Scientist: The binder covers a patch of the YubB ferredoxin-like domain-containing protein from Leotiomycetes where acidic loops lie beside aromatic and other nonpolar side chains.

The target sequence is: MGYTHYWQAKDQKTWSNIWPQLISDANLIIKTLEKSAPLLDETDNYYLPTIECGIFINGQDEHEDFILTQFKSFGFNFCKTARKEYDAVVTTILMRAKMLAGDEFRLFSDGDWDDEWQRTLEDYVKLWPNEEKPTENIFGPEMDY

The starting minibinder, 71 residues long, is: MTKREKEIERLQKRAARMKNRVLVVAGMIDYVLRELGDNPQSRKMLAAYYARKAHWAEIYIETLEELKKVQ

In silico complex, binder last:
Amino acid sequence: MGYTHYWQAKDQKTWSNIWPQLISDANLIIKTLEKSAPLLDETDNYYLPTIECGIFINGQDEHEDFILTQFKSFGFNFCKTARKEYDAVVTTILMRAKMLAGDEFRLFSDGDWDDEWQRTLEDYVKLWPNEEKPTENIFGPEMDY
Amino acid sequence: MTKREKEIERLQKRAARMKNRVLVVAGMIDYVLRELGDNPQSRKMLAAYYARKAHWAEIYIETLEELKKVQ
Repeated sequence: MGYTHYWQAKDQKTWSNIWPQLISDANLIIKTLEKSAPLLDETDNYYLPTIECGIFINGQDEHEDFILTQFKSFGFNFCKTARKEYDAVVTTILMRAKMLAGDEFRLFSDGDWDDEWQRTLEDYVKLWPNEEKPTENIFGPEMDY
Repeated sequence: MTKREKEIERLQKRAARMKNRVLVVAGMIDYVLRELGDNPQSRKMLAAYYARKAHWAEIYIETLEELKKVQ
């Protein structure tokens, strides 16, 4: 059964402005979660990815790549993680992107704020305890696919 | 599914993922060439993107070779 997250960066200028910070923060997320949500390289060995070209990550070889690039129009705007361990990295990066880009980043998920996303919230707040705490308002309207 | 059939499926999925990564990076390269002009920053982006494209293309080819061995 599927379990998917969806997003859309609405404005390229805004996206470009926050991209350097997002990459720095994504590296921190990947490193911080490496034991609980390890990532696999392109040949299914555990490693820490290099993301300077964009975020292209996966956990298990049979699951969908999470792809997030500095250009809003490239890559998929969704990722089916199937609730695998790397989902924690994916959702934490998406939550960070939403907090950095605000209204110019739409985020939606098959997961519930009061359920699956509470783990993501816990991870997020540990990393940025002195910044605005995310609320359920990070989610936009459901998107048809 | 047999163990062999599962391995074939795994390799097919890896090949599909590598092909998709190559296509995404190729699109990014095309965007830089069409929209961002020729300057030090765009050259740095292109160098990085071409290196990634080559890396994933190599894994794609190696995956196809491995598929030949198990089939």

Colleague: Two binder helices face that patch. Every structure and outcome here is computed by a prediction model, and none is measured. Each binder mutant is compared with the reference, the best design so far, and replaces it only by scoring above it.

Scientist: What does arginine 10 to proline do, in the first helix?

Colleague: It is predicted to be tolerated. A salt bridge to target Asp44 gives way to a glancing contact with target Glu62, so that bridge seems dispensable.

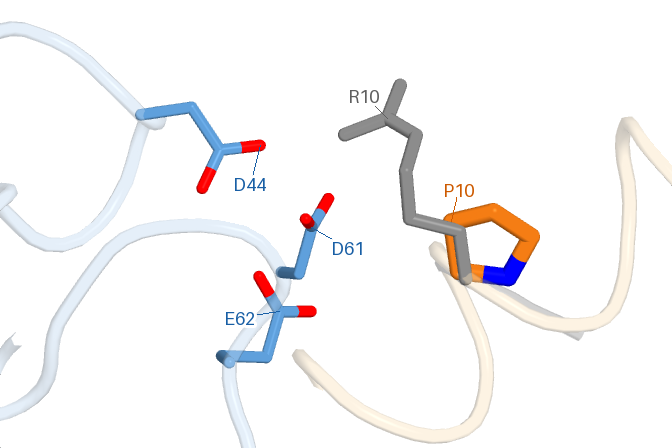
Arginine 10 to proline, with the old side chain gray, the new one orange, and target Asp44, Asp61 and Glu62 blue. Each close-up shows one of several predicted models, with close polar atoms joined by dashes; the description keeps to bonds found in a majority of the models.

Scientist: And methionine 28 to tryptophan with alanine 48 to isoleucine, one in each helix?

Colleague: Predicted affinity decreases sharply. Trp28 keeps methionine's contacts with target Phe56, Thr69 and Phe71 but trades Phe74 for Gly54. Ile48 presses against target Cys53, which alanine only grazes, and binder Arg21 loses its salt bridge to target Glu42. Added bulk may disturb the fit, though either mutation could be responsible.

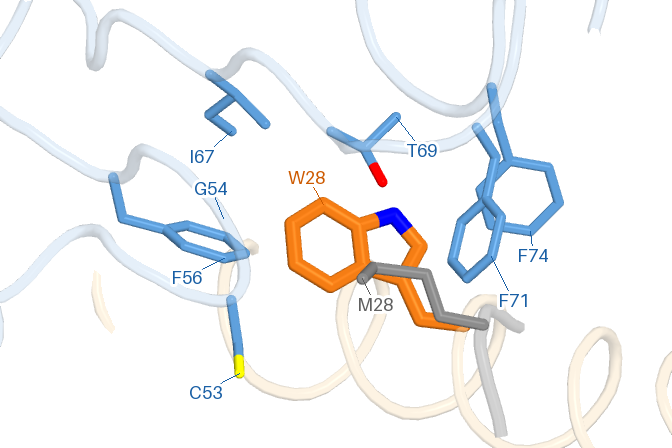
Methionine 28 to tryptophan, with target Phe56, Thr69 and Phe71.

Scientist: What about arginine 10 to asparagine plus arginine 21 to glutamate, in the first helix?

Colleague: The calculation strongly disfavors the pair. Asn10 has no lasting contact. Position 21 leaves target Phe56 and its salt bridges with Glu42 and Asp65, meeting target Ser73, Phe74 and Gly75 in a different pose. Since position 10 tolerates proline, the likelier cause is repulsion between Glu21 and the target's acids.

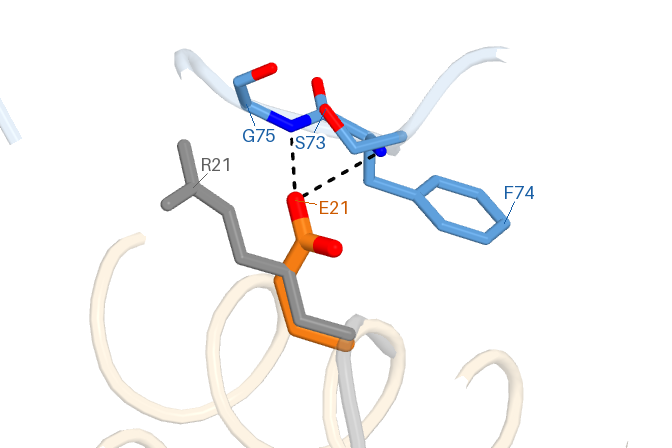
Arginine 21 to glutamate, with the old binder laid onto the new pose beside target Ser73, Phe74 and Gly75.

Scientist: How does methionine 45 to tyrosine fare, in the second helix?

Colleague: Predicted affinity increases, and this mutant becomes the reference. Methionine only brushes target Gln70 and Phe71, whereas tyrosine rests against Phe71. Contact between the rings plausibly outweighs the contacts lost elsewhere with target Phe74, Gly75 and Phe76.

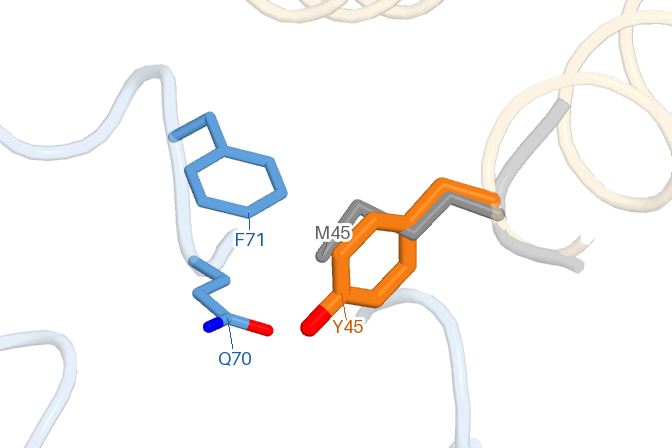
Methionine 45 to tyrosine, with target Gln70 and Phe71.

Scientist: And arginine 21 to serine with valine 32 to isoleucine, in the first helix?

Colleague: That is expected to be a much weaker binder. Ile32 meets target Phe71 just as valine does. The short, neutral Ser21 loses the salt bridge to target Asp65 and hardly reaches Phe56, which probably explains the drop, although neither mutation is seen alone.

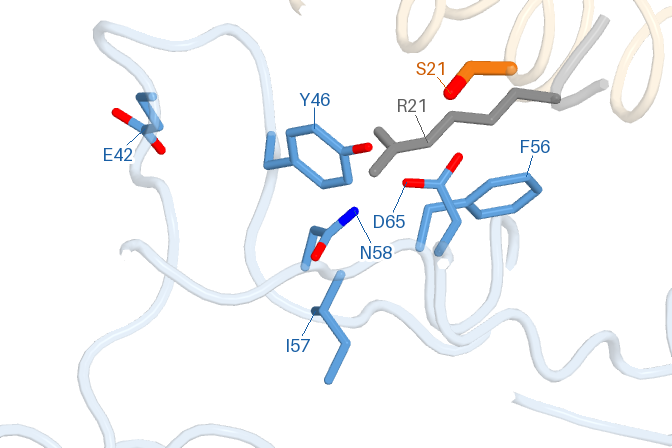
Arginine 21 to serine, with target Tyr46, Phe56 and Asp65.

Scientist: What happens with tyrosine 31 to isoleucine, in the same helix?

Colleague: It scores level with the reference, so tyrosine stays. The side chain exchanges target Gln12 and Phe71 for Ser73, suggesting that a ring is optional here.

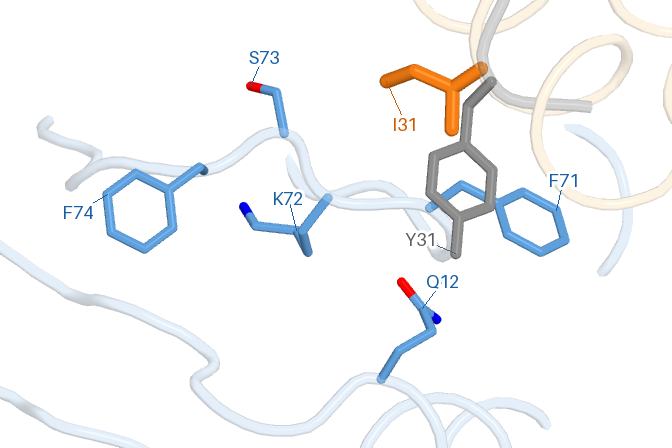
Tyrosine 31 to isoleucine, with target Gln12, Phe71 and Ser73.

Scientist: And valine 24 to arginine, two turns earlier?

Colleague: It is predicted to be very damaging. Valine sits against Phe56 and Ile67 on the target's strands; arginine keeps only Ile67, and the pose shifts. A long, charged side chain seems ill suited to this nonpolar spot.

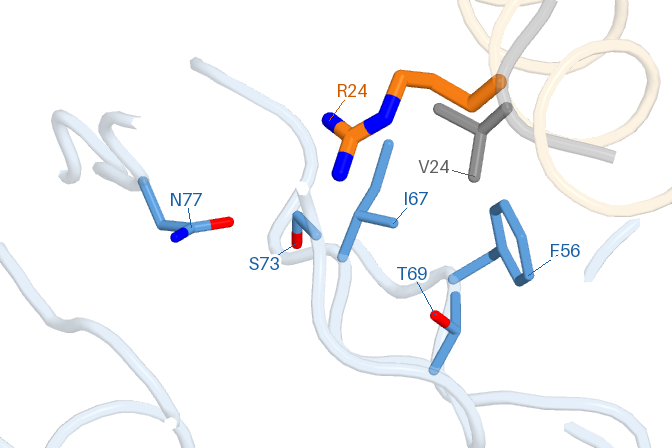
Valine 24 to arginine, with target Phe56 and Ile67.

Scientist: What does tyrosine 49 to aspartate do, in the second helix?

Colleague: Predicted affinity decreases. Tyrosine lies against target Cys53 and Phe71, while aspartate merely skims Glu52 and Cys53. Binder Leu36 and Tyr45 also lose target Phe71, so the ring may support a whole cluster of contacts.

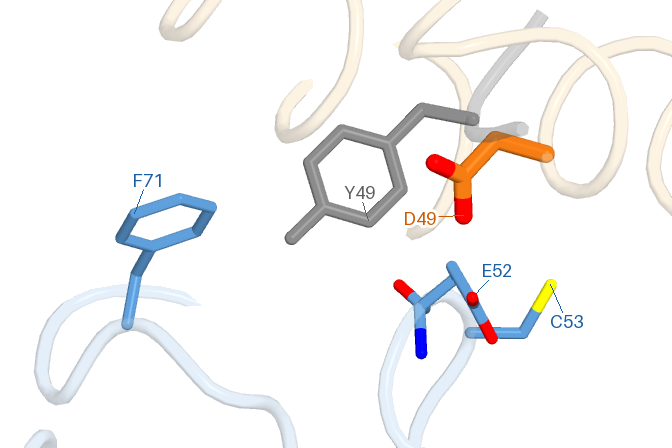
Tyrosine 49 to aspartate, with target Glu52, Cys53 and Phe71.

Scientist: And tyrosine 49 to glutamate?

Colleague: It scores far below the reference. Glutamate also just grazes target Glu52 and Cys53, and binder Tyr45 again loses target Phe71. Like charges may repel here, but the contacts don't explain why it fares worse than aspartate.

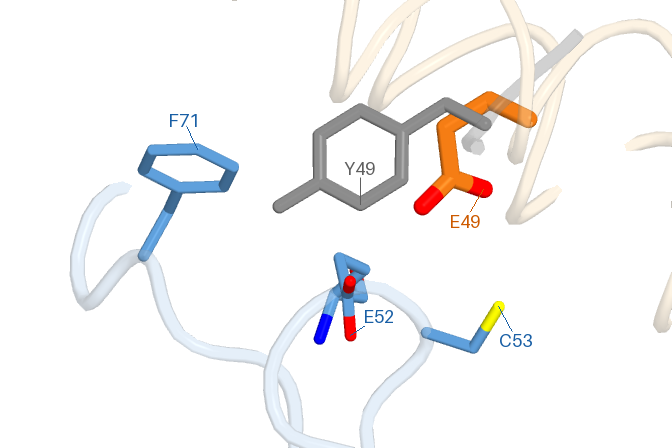
Tyrosine 49 to glutamate, with target Glu52, Cys53 and Phe71.

Scientist: What about tyrosine 49 to lysine, with lysine 13 to glutamate in the first helix?

Colleague: This mutant is heavily disfavored by the calculation. Lys49 keeps target Cys53 but loses Phe71, position 13 gives up a faint touch on target Glu62, and the pose shifts. The missing ring would fit all three results at position 49, though Glu13 may contribute.

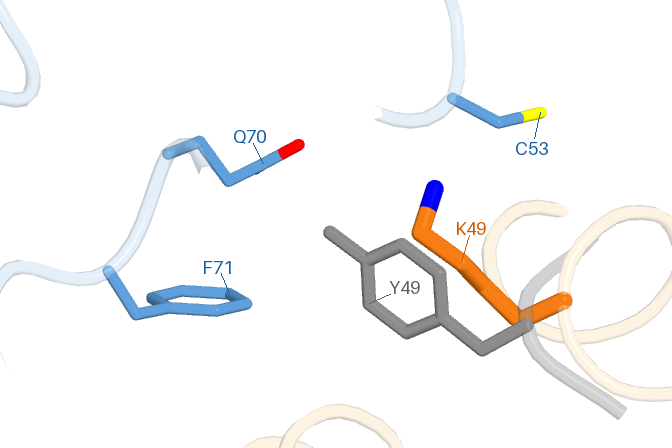
Tyrosine 49 to lysine, with target Cys53, Gln70 and Phe71.

Scientist: And methionine 28 to glutamine, with histidine 55 to lysine in the second helix?

Colleague: The pair is predicted to be advantageous, and both join Tyr45 in the reference. Methionine leans on target Thr69; glutamine also reaches Phe71 and hydrogen bonds to Thr69 and the Phe71 backbone, as suits an amide that can both donate and accept. Lys55 meets target Thr43, where histidine has no steady partner. Binder Arg21 and Trp56 also gain hydrogen bonds to the target's Glu42 backbone. Neither mutation can take sole credit.

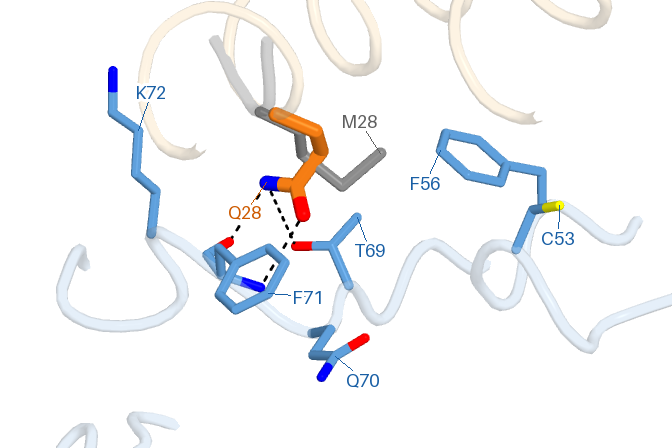
Methionine 28 to glutamine, with target Thr69 and Phe71.

Scientist: How does aspartate 30 to proline fare, in the first helix?

Colleague: Predicted affinity is about unchanged, and aspartate stays. Neither residue holds a target contact. Binder Gln28 loses its hydrogen bond to target Thr69, while binder Glu35 gains target Phe71. Proline usually strains a helix, but no clear cost appears here.

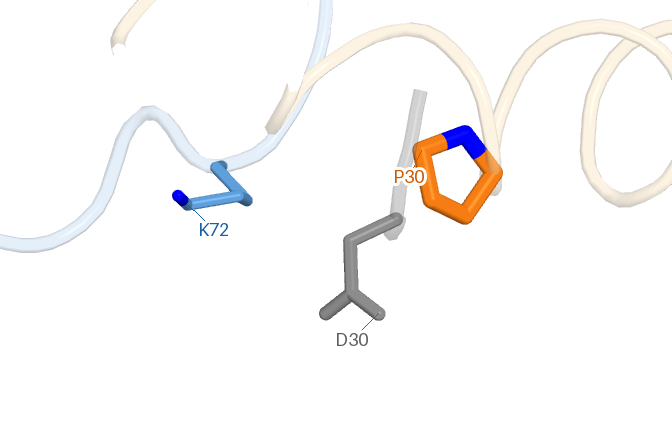
Aspartate 30 to proline, with target Lys72.

Scientist: And tyrosine 49 to phenylalanine, with arginine 34 to lysine in the first helix?

Colleague: Together they are predicted to be tolerated, leaving the reference as it is. Position 34 stays off the target, and Phe49 keeps both target Cys53 and Phe71. The ring appears to matter more than the hydroxyl.

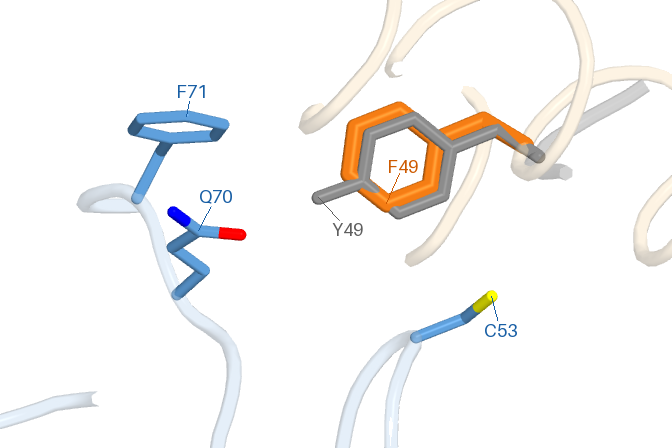
Tyrosine 49 to phenylalanine, with target Cys53, Gln70 and Phe71.

Scientist: What does lysine 55 to aspartate do?

Colleague: The calculation has no real preference, so lysine remains. The contact with target Thr43 disappears at little cost, which hints that Gln28 matters more in the earlier pair.

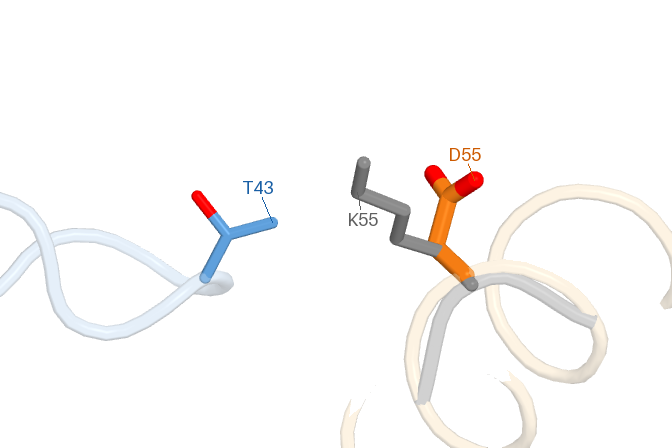
Lysine 55 to aspartate, with target Thr43.

Scientist: And glycine 27 to glutamate, in the first helix?

Colleague: It is expected to bind about equally well and isn't kept. Neither residue steadily engages the target, so the new charge probably faces solvent.

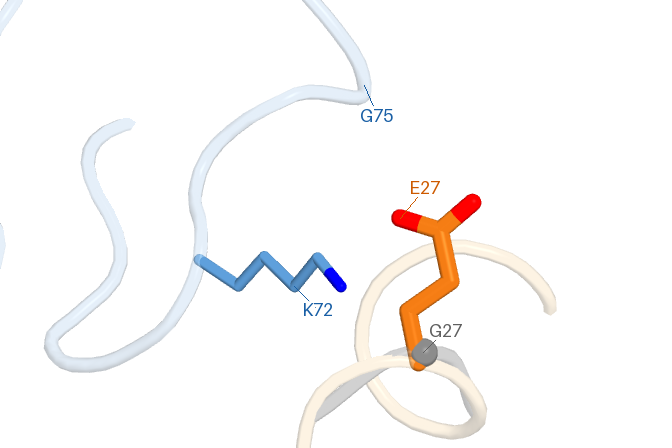
Glycine 27 to glutamate, with target Lys72 and Gly75.

Scientist: What about glycine 27 to valine?

Colleague: It scores about the same as the reference, which keeps glycine. Valine adds light touches on target Lys72 and Phe74, apparently too little to matter.

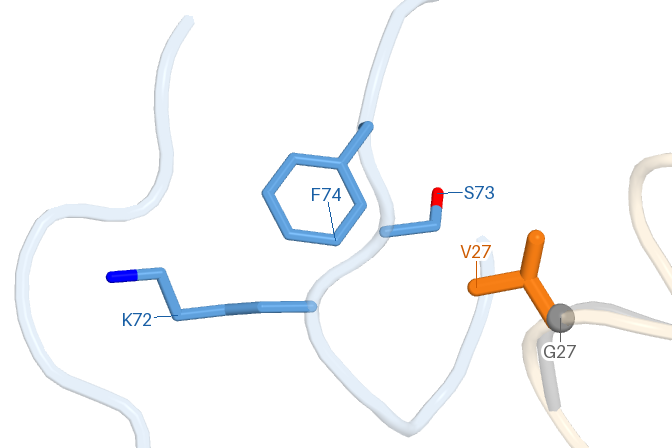
Glycine 27 to valine, with target Lys72, Ser73 and Phe74.

Scientist: Which design comes out best overall?

Colleague: The one combining methionine 28 to glutamine, methionine 45 to tyrosine and histidine 55 to lysine. It scores above the start, and its interface is predicted with confidence.

Its sequence is: MTKREKEIERLQKRAARMKNRVLVVAGQIDYVLRELGDNPQSRKYLAAYYARKAKWAEIYIETLEELKKVQ

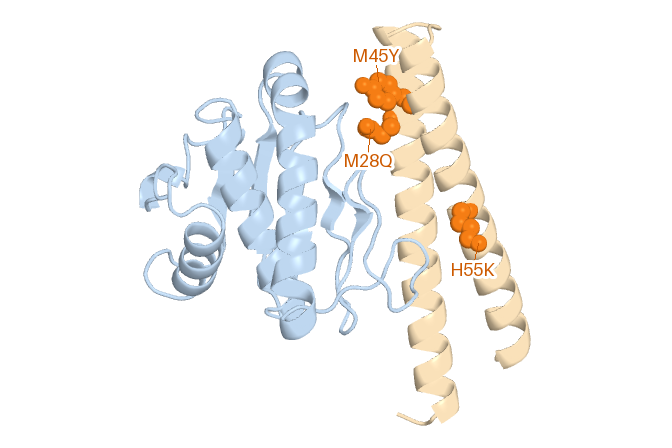
The final complex, with the target pale blue, the binder pale orange, and side chains that differ from the start as orange spheres.

Scientist: So what does this target want from a binder?

Colleague: Along the first helix, the predictions favor arginine at 21, reaching target Asp65, Phe56 and the Glu42 backbone, and a compact nonpolar residue at 24 against target Phe56 and Ile67. They also favor hydrogen-bonding glutamine at 28, at least when introduced with Lys55. On the second helix, they favor aromatic rings at 45 and 49 around target Phe71. Binder positions 10, 27, 30, 31, 34 and 55 look more permissive. The calculation disfavors a charge at 49, arginine at 24, the mutants lacking Arg21, and added bulk at 28 and 48 together.